# Designing a minibinder against a Eubacteriales terminase

The starting design is a 67-residue minibinder with three helices and a strand near each end, modelled against a terminase from Eubacteriales. The target sequence may be just one domain of that protein.

Target: MSGNLVKKGQVGALQTLENFIFQTGLENVKTSINTKTGTASITGSKDGYQYTTTVKREKHGVVQTQASFETNLGKEALISQVKQLLKEGYRQREVADMLGISQSLVSKYSRY

Starting design: QIIKRYFISEKAYLKFFELILNFPGYIEEAKKNQEDPDEAIQNVLAALLSPLLEELEKSGENYKYEQ

The binder's first strand pairs backbone to backbone with target residues V62 to S68, and its second pairs with target T31 and I33. Between them, the long third helix lays binder I41, V44, L45, L48, L49, L52, L53 and L56 across a largely hydrophobic surface that includes target L17, F20, I33 and I42. Binder D38, Q42 and N43 add hydrogen bonds, while binder E10 and E57 form salt bridges with target R57.

All structures and changes in binding here come from computation, not measurement. Each round tests one or two swaps on the working design, the best one so far.

## Round 1: E39->D

Upon E39->D, the complex is predicted to form more readily. Both acids, early in the third helix, only graze target Q66, but new hydrogen bonds join binder R5 to target Q66 and binder Y13 to target Q64. The shorter side chain may give these polar groups room to meet. The swap enters the working design.

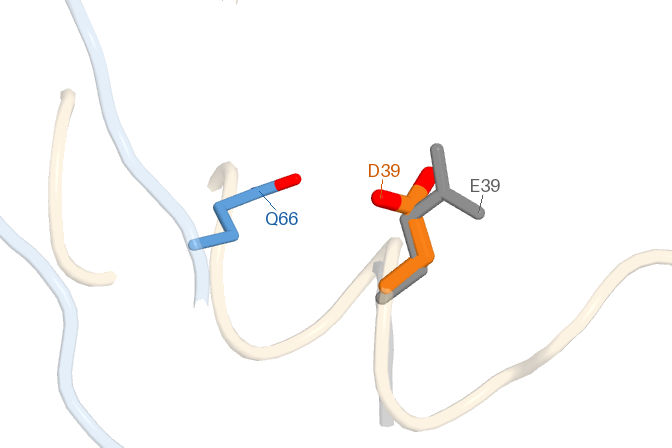
E39->D beside target Q66, with the old side chain in gray, the new one in orange and target residues in blue. Here and below, any dashes link polar atoms that lie close in one sampled model; a bond that most other predictions lack is treated as absent in the text.

## Round 2: L56->I

With L56->I, predicted affinity falls sharply. The leucine, late in the third helix, rests against target Q10 and I33, whereas the variant cannot be placed reliably on the target. Isoleucine is similarly hydrophobic but branches next to the backbone, which may suit the helix or the site poorly. Binder L56 stays.

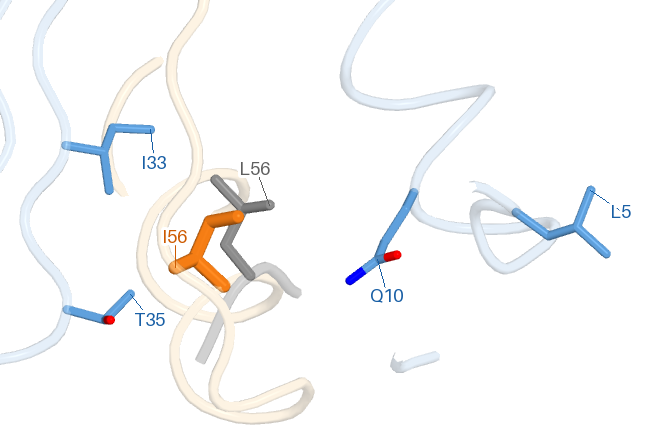
L56->I with target L5, Q10, I33 and T35.

## Round 3: I2->S and N43->H

Together, I2->S and N43->H are expected to leave the binder holding the target less tightly. In the first strand, serine trades isoleucine's packing against target A67, F69 and Y90 for hydrogen bonds to target S68, and binder Q1 and I3 lose their backbone pairing. In the third helix, histidine keeps asparagine's hydrogen bonds to target Q64 and Q66. Either swap could be responsible, and neither is kept.

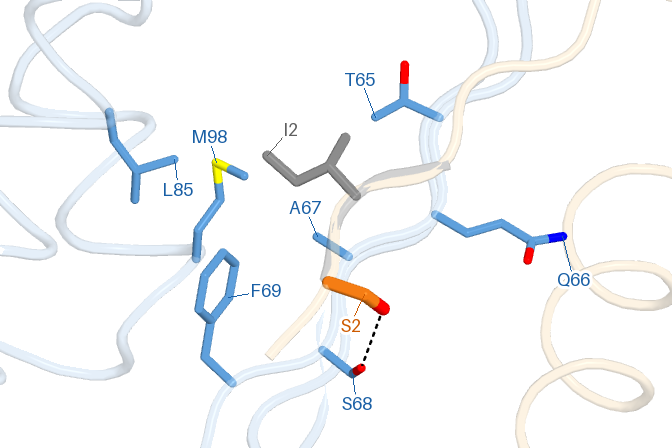
I2->S near target A67, S68, F69 and M98.

## Round 4: F7->Y

For the F7->Y variant, computed binding is far weaker than that of the working design. The phenylalanine ends the first strand, pairing with the backbone of target V62 and leaning against that residue. With tyrosine, no dependable placement emerges. The added hydroxyl may be hard to accommodate, so binder F7 remains.

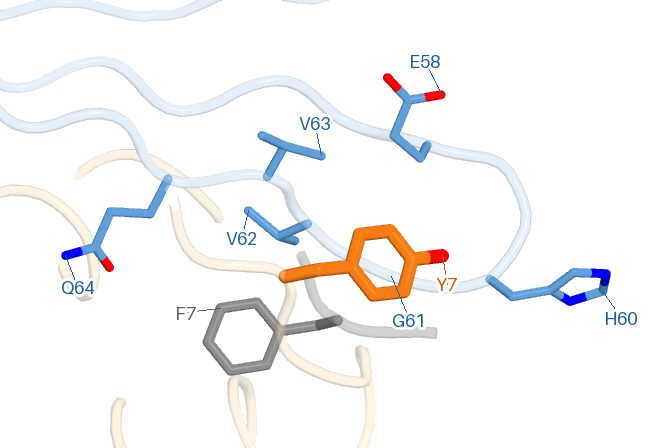
F7->Y among target H60, G61, V62 and V63.

## Round 5: F7->Y and Y65->A

The combination of F7->Y and Y65->A is predicted to leave the binder far less able to bind. It sits differently, with residue 7 against target V63 instead of V62. In the second strand, residue 65 loses its backbone bond to target T31. Since F7->Y is damaging alone, the alanine's share is unclear. Both are dropped.

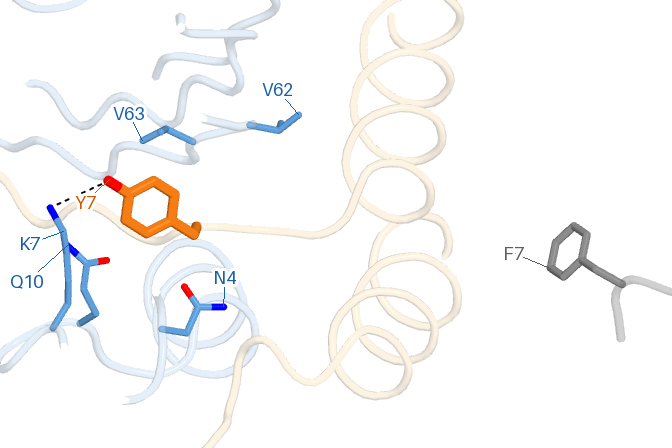
F7->Y with target Q10, V62 and V63, the old binder overlaid on the new pose.

## Round 6: L45->V and K64->N

Following L45->V and K64->N, modelled binding is reduced. In the third helix, valine still reaches target F20, I42 and T53, though it may fill the space less well than leucine. In the second strand, asparagine hydrogen-bonds to target S32, where lysine simply rested. Binder Y13 also loses its bond to target Q64. The two effects cannot be separated, and the working design is unchanged.

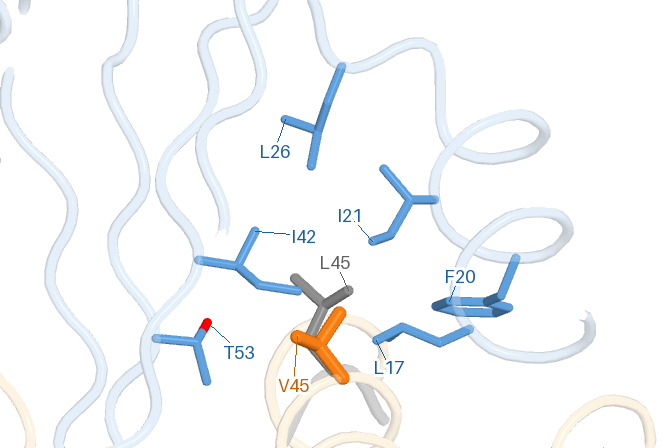
L45->V facing target L17, F20, I42 and T53.

## Round 7: R5->K and S50->Y

Upon R5->K and S50->Y, the modelled complex forms more readily. Serine in the third helix hardly reaches target V55, while tyrosine lies against target R57 and V62 and hydrogen-bonds to that arginine. In the first strand, lysine loses arginine's bonds to target Q64 and Q66, and contacts at the strand's tip rearrange. The larger ring plausibly supplies the gain, but neither swap is tested alone. Both are carried forward.

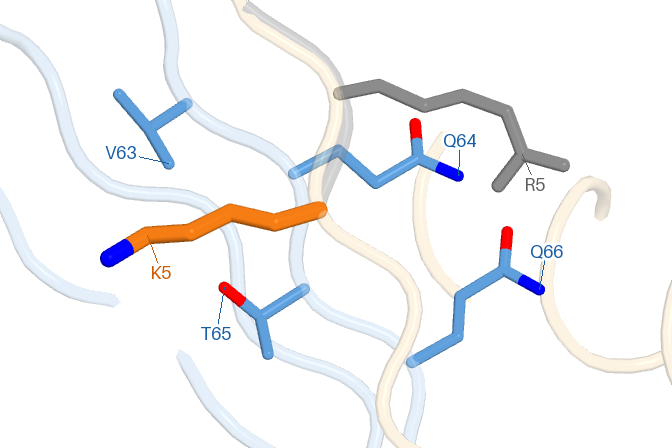
R5->K alongside target V63, Q64, T65 and Q66.

## Round 8: I8->S

With I8->S, predicted affinity rises. This loop residue just past the first strand gives up a backbone bond to target V62 and now only brushes target H60 and G61. Meanwhile, binder Q1 pairs with target S68 again, and binder I2 returns to target A67 and F69. A smaller loop residue may let the strand settle. The serine is adopted.

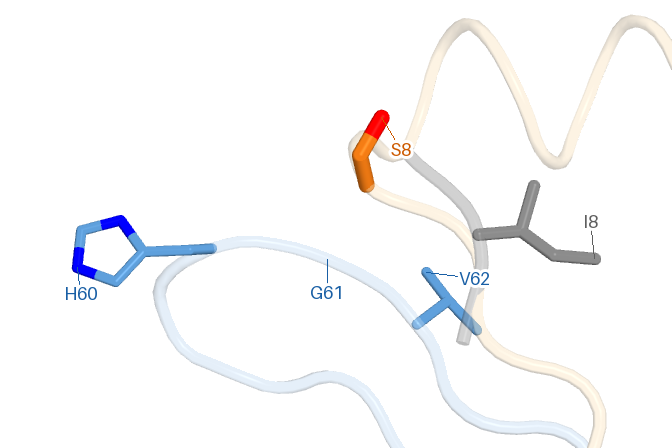
I8->S next to target H60, G61 and V62.

## Round 9: L48->I

L48->I is expected to loosen the binder's hold. Midway along the third helix, leucine touches target T16, L17 and F20, but isoleucine reaches only the last two. Binder L53 also moves from target A40 to T39. Branching near the backbone may spoil the helix's fit, and the leucine is retained.

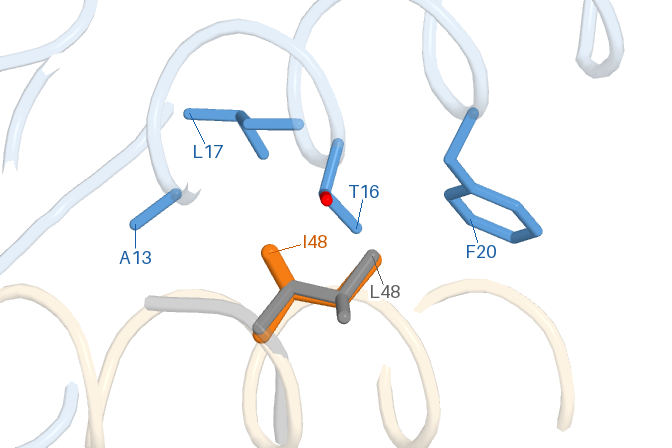
L48->I with target A13, T16, L17 and F20.

## Round 10: D38->M

For the D38->M variant, computed binding is about on par with the working design. Near the start of the third helix, methionine still lies against target Y51 but lacks aspartate's hydrogen bond to it. Either that bond matters little or nonpolar contact makes up for it. The swap is not taken up.

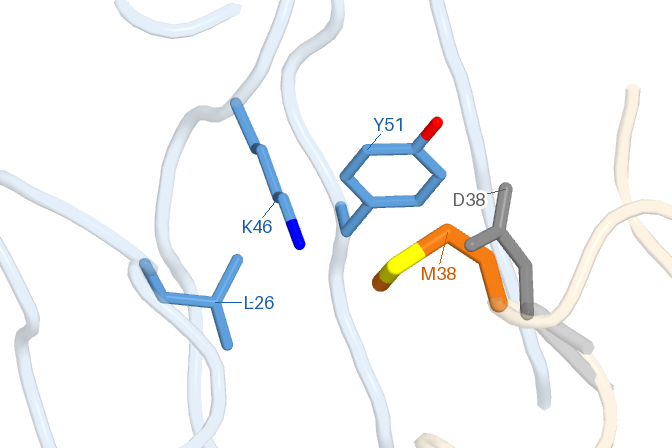
D38->M near target L26, K46 and Y51.

## Round 11: N43->H and E57->D

The pair N43->H and E57->D is predicted to leave the binder much less able to bind. Residue 43 loses its hydrogen bond to target Q64. At the other end of the helix, aspartate keeps the salt bridge to target R57 but not glutamate's contact with target T35. The binder shifts, its I2 moving from target A67 and F69 to V62, V63 and Q64. This round cannot apportion the loss, and both swaps are discarded.

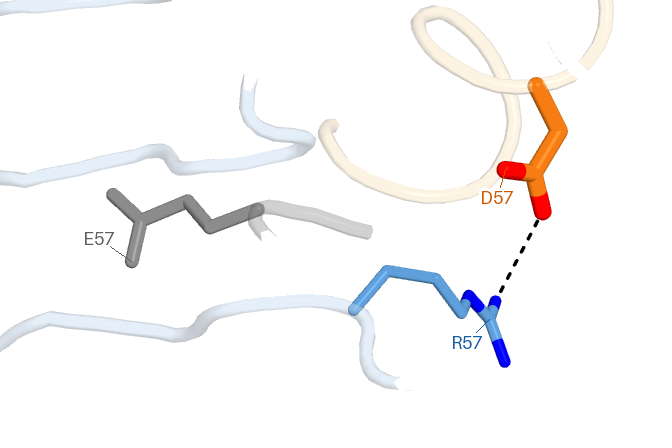
E57->D and target R57, the old binder overlaid on the new pose.

## Round 12: L56->N

Following L56->N, predicted binding is greatly reduced. Asparagine still touches target I33 but loses target Q10. Binder L52 and L53 also come away from target I33, and binder G60 loses its bond to target T35. Taken with round 2, this suggests that the position needs both leucine's shape and its nonpolar character, and leucine stays.

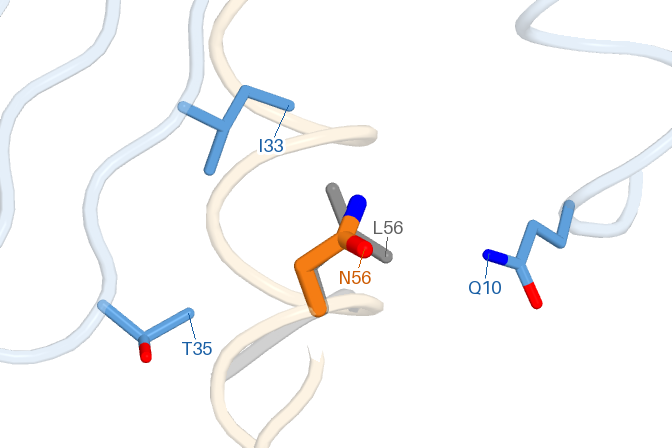
L56->N beside target Q10, I33 and T35.

## Round 13: N43->H

Upon N43->H alone, the complex is predicted to form far less readily. The residue's hydrogen bond moves from target Q64 to Q66. Binder K5 loses a bond to target Q66 that it makes in the working design, and binder Y13 loses its packing against target V55 and Q64. The bulkier ring may crowd this polar cluster, which could also contribute to rounds 3 and 11. Asparagine is kept.

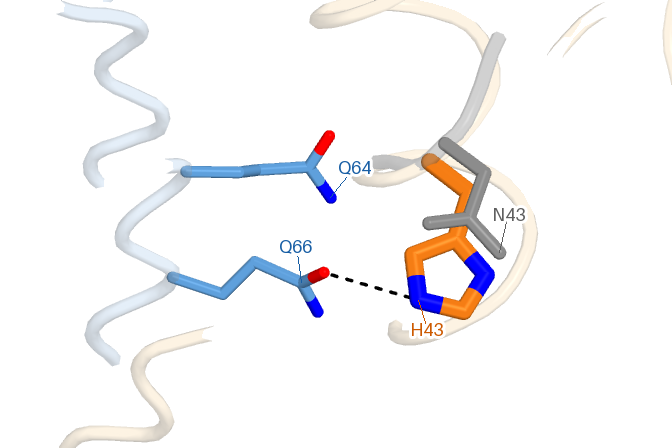
N43->H with target Q64 and Q66.

## Round 14: F17->Y

With F17->Y, predicted affinity stays about where it was. Phenylalanine in the first helix only skims target Q64, and tyrosine makes no lasting contact, so the hydroxyl seems to have little to act on. The working design is unchanged.

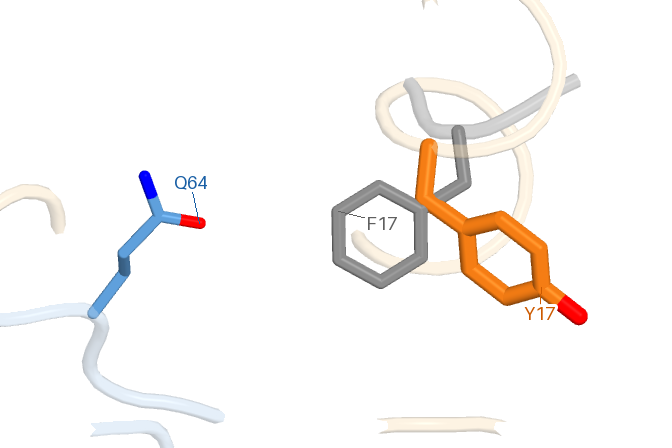
F17->Y and target Q64.

## Round 15: S8->A and F17->V

Together, S8->A and F17->V are expected to tighten binding. Alanine, like serine, only brushes target H60 and G61, and valine loses phenylalanine's faint contact with target Q64. Packing is also lost between binder Y13 and target Q64, and between binder L53 and target A40. The contacts do not explain the gain, which might arise within the binder's own fold. Both swaps join the working design.

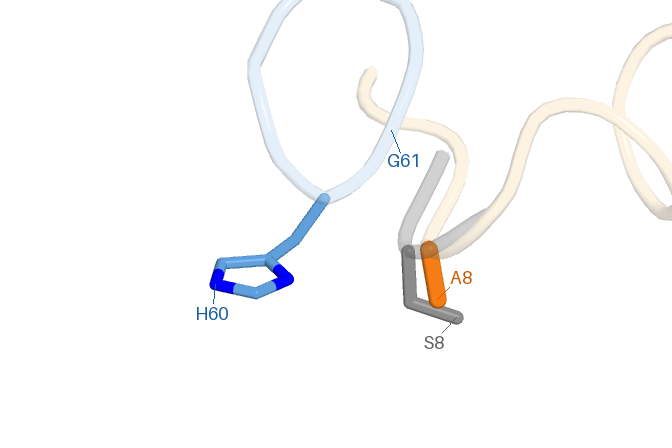
S8->A near target H60 and G61.

## Round 16: L53->M

For the L53->M variant, computed binding roughly matches that of the working design. This third-helix position keeps its contacts with target I33 and G38 and exchanges target T35 for T39. A flexible hydrophobic chain appears to serve about equally well, but leucine remains.

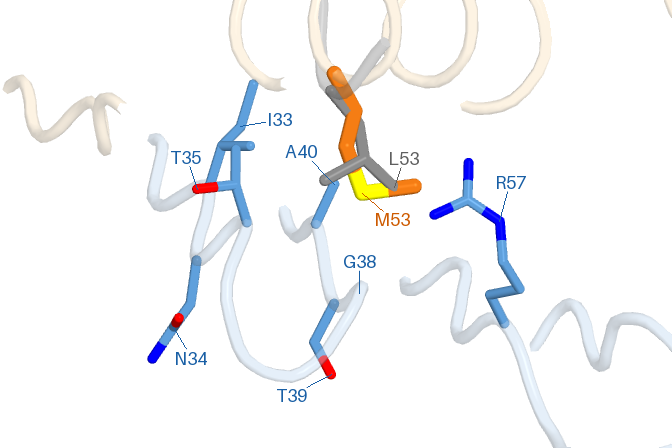
L53->M among target I33, T35, G38 and T39.

## Round 17: Q1->S and Y63->K

The variant with Q1->S and Y63->K is predicted to be far less able to bind. In the working design, binder Q1 pairs with target S68 through its backbone. Binder Y63, in the second strand, pairs with target I33 and covers target L14, T31 and I33. The variant has no trustworthy placement. Putting a charge where the ring sat is the likelier cause, though it is not isolated. Neither swap is kept.

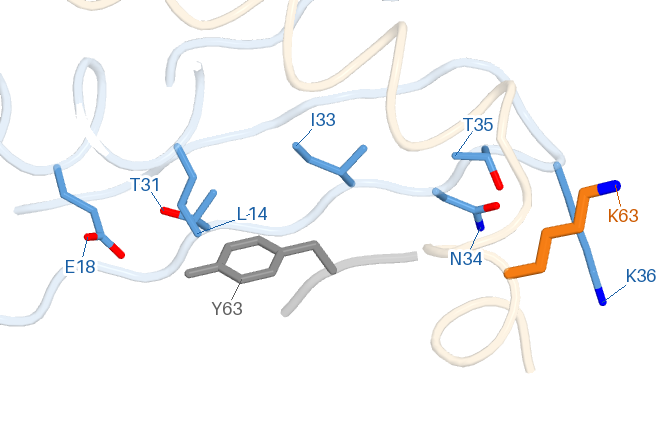
Y63->K with target L14, T31 and I33, the variant overlaid on the earlier design's pose.

## Round 18: D38->E

Following D38->E, modelled binding is essentially unaltered. Like methionine in round 10, glutamate rests against target Y51 without aspartate's hydrogen bond, suggesting that the bond is dispensable. Aspartate stays.

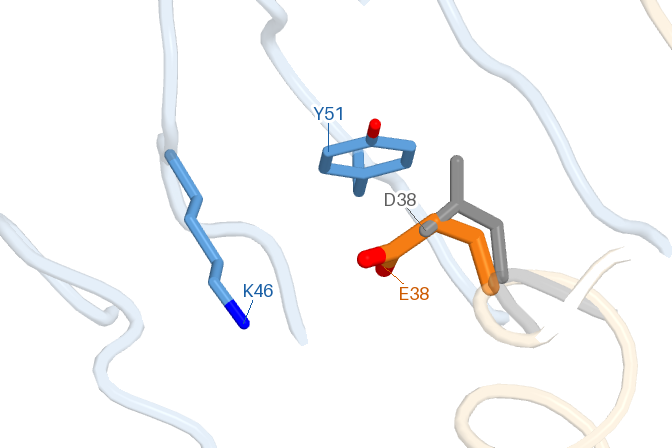
D38->E beside target K46 and Y51.

## The final design

The best design is the one from round 15. It differs from the start by R5->K, I8->A, F17->V, E39->D and S50->Y, and is predicted to bind far better, with a confidently modelled interface. In this model, binder K5 pairs with the backbone of target Q64, and binder K5 and D39 both hydrogen-bond to target Q66.

Final sequence: QIIKKYFASEKAYLKFVELILNFPGYIEEAKKNQEDPDDAIQNVLAALLYPLLEELEKSGENYKYEQ

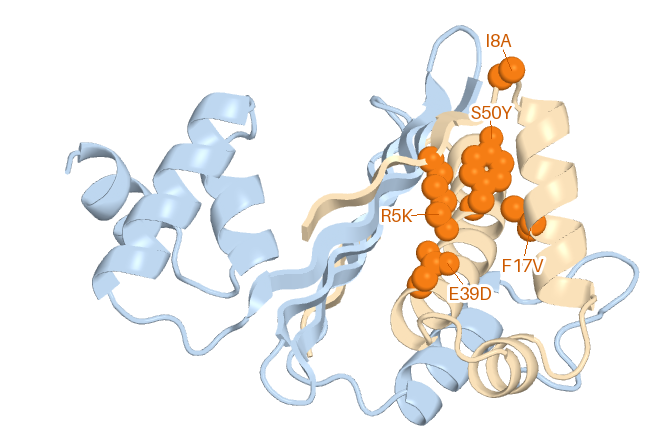
The whole final complex, with the target in pale blue, the binder in pale orange and side chains that differ from the start as orange spheres.

## What this target wants from a binder

The predictions favor two strands that pair with the target's backbone, flanking a helix that covers its hydrophobic surface around L17, F20, I33 and I42. On that helix, they favor leucine at binder position 48 and especially 56, and possibly at 45. Branching near the backbone is best avoided at these positions, as is polar asparagine at 56. The strands do best with phenylalanine rather than tyrosine at binder position 7, and probably with a hydrophobic residue at 2 and an aromatic one at 63.

Near target Q64 and Q66, the models prefer compact polar side chains: aspartate at binder position 39 and asparagine, not histidine, at 43. Target R57 is met by binder E10, E57 and Y50, although the tyrosine's benefit is seen only together with binder K5. Small residues are favored at binder position 8. Binder positions 17, 38 and 53 tolerate the alternatives tried and appear to offer the most freedom.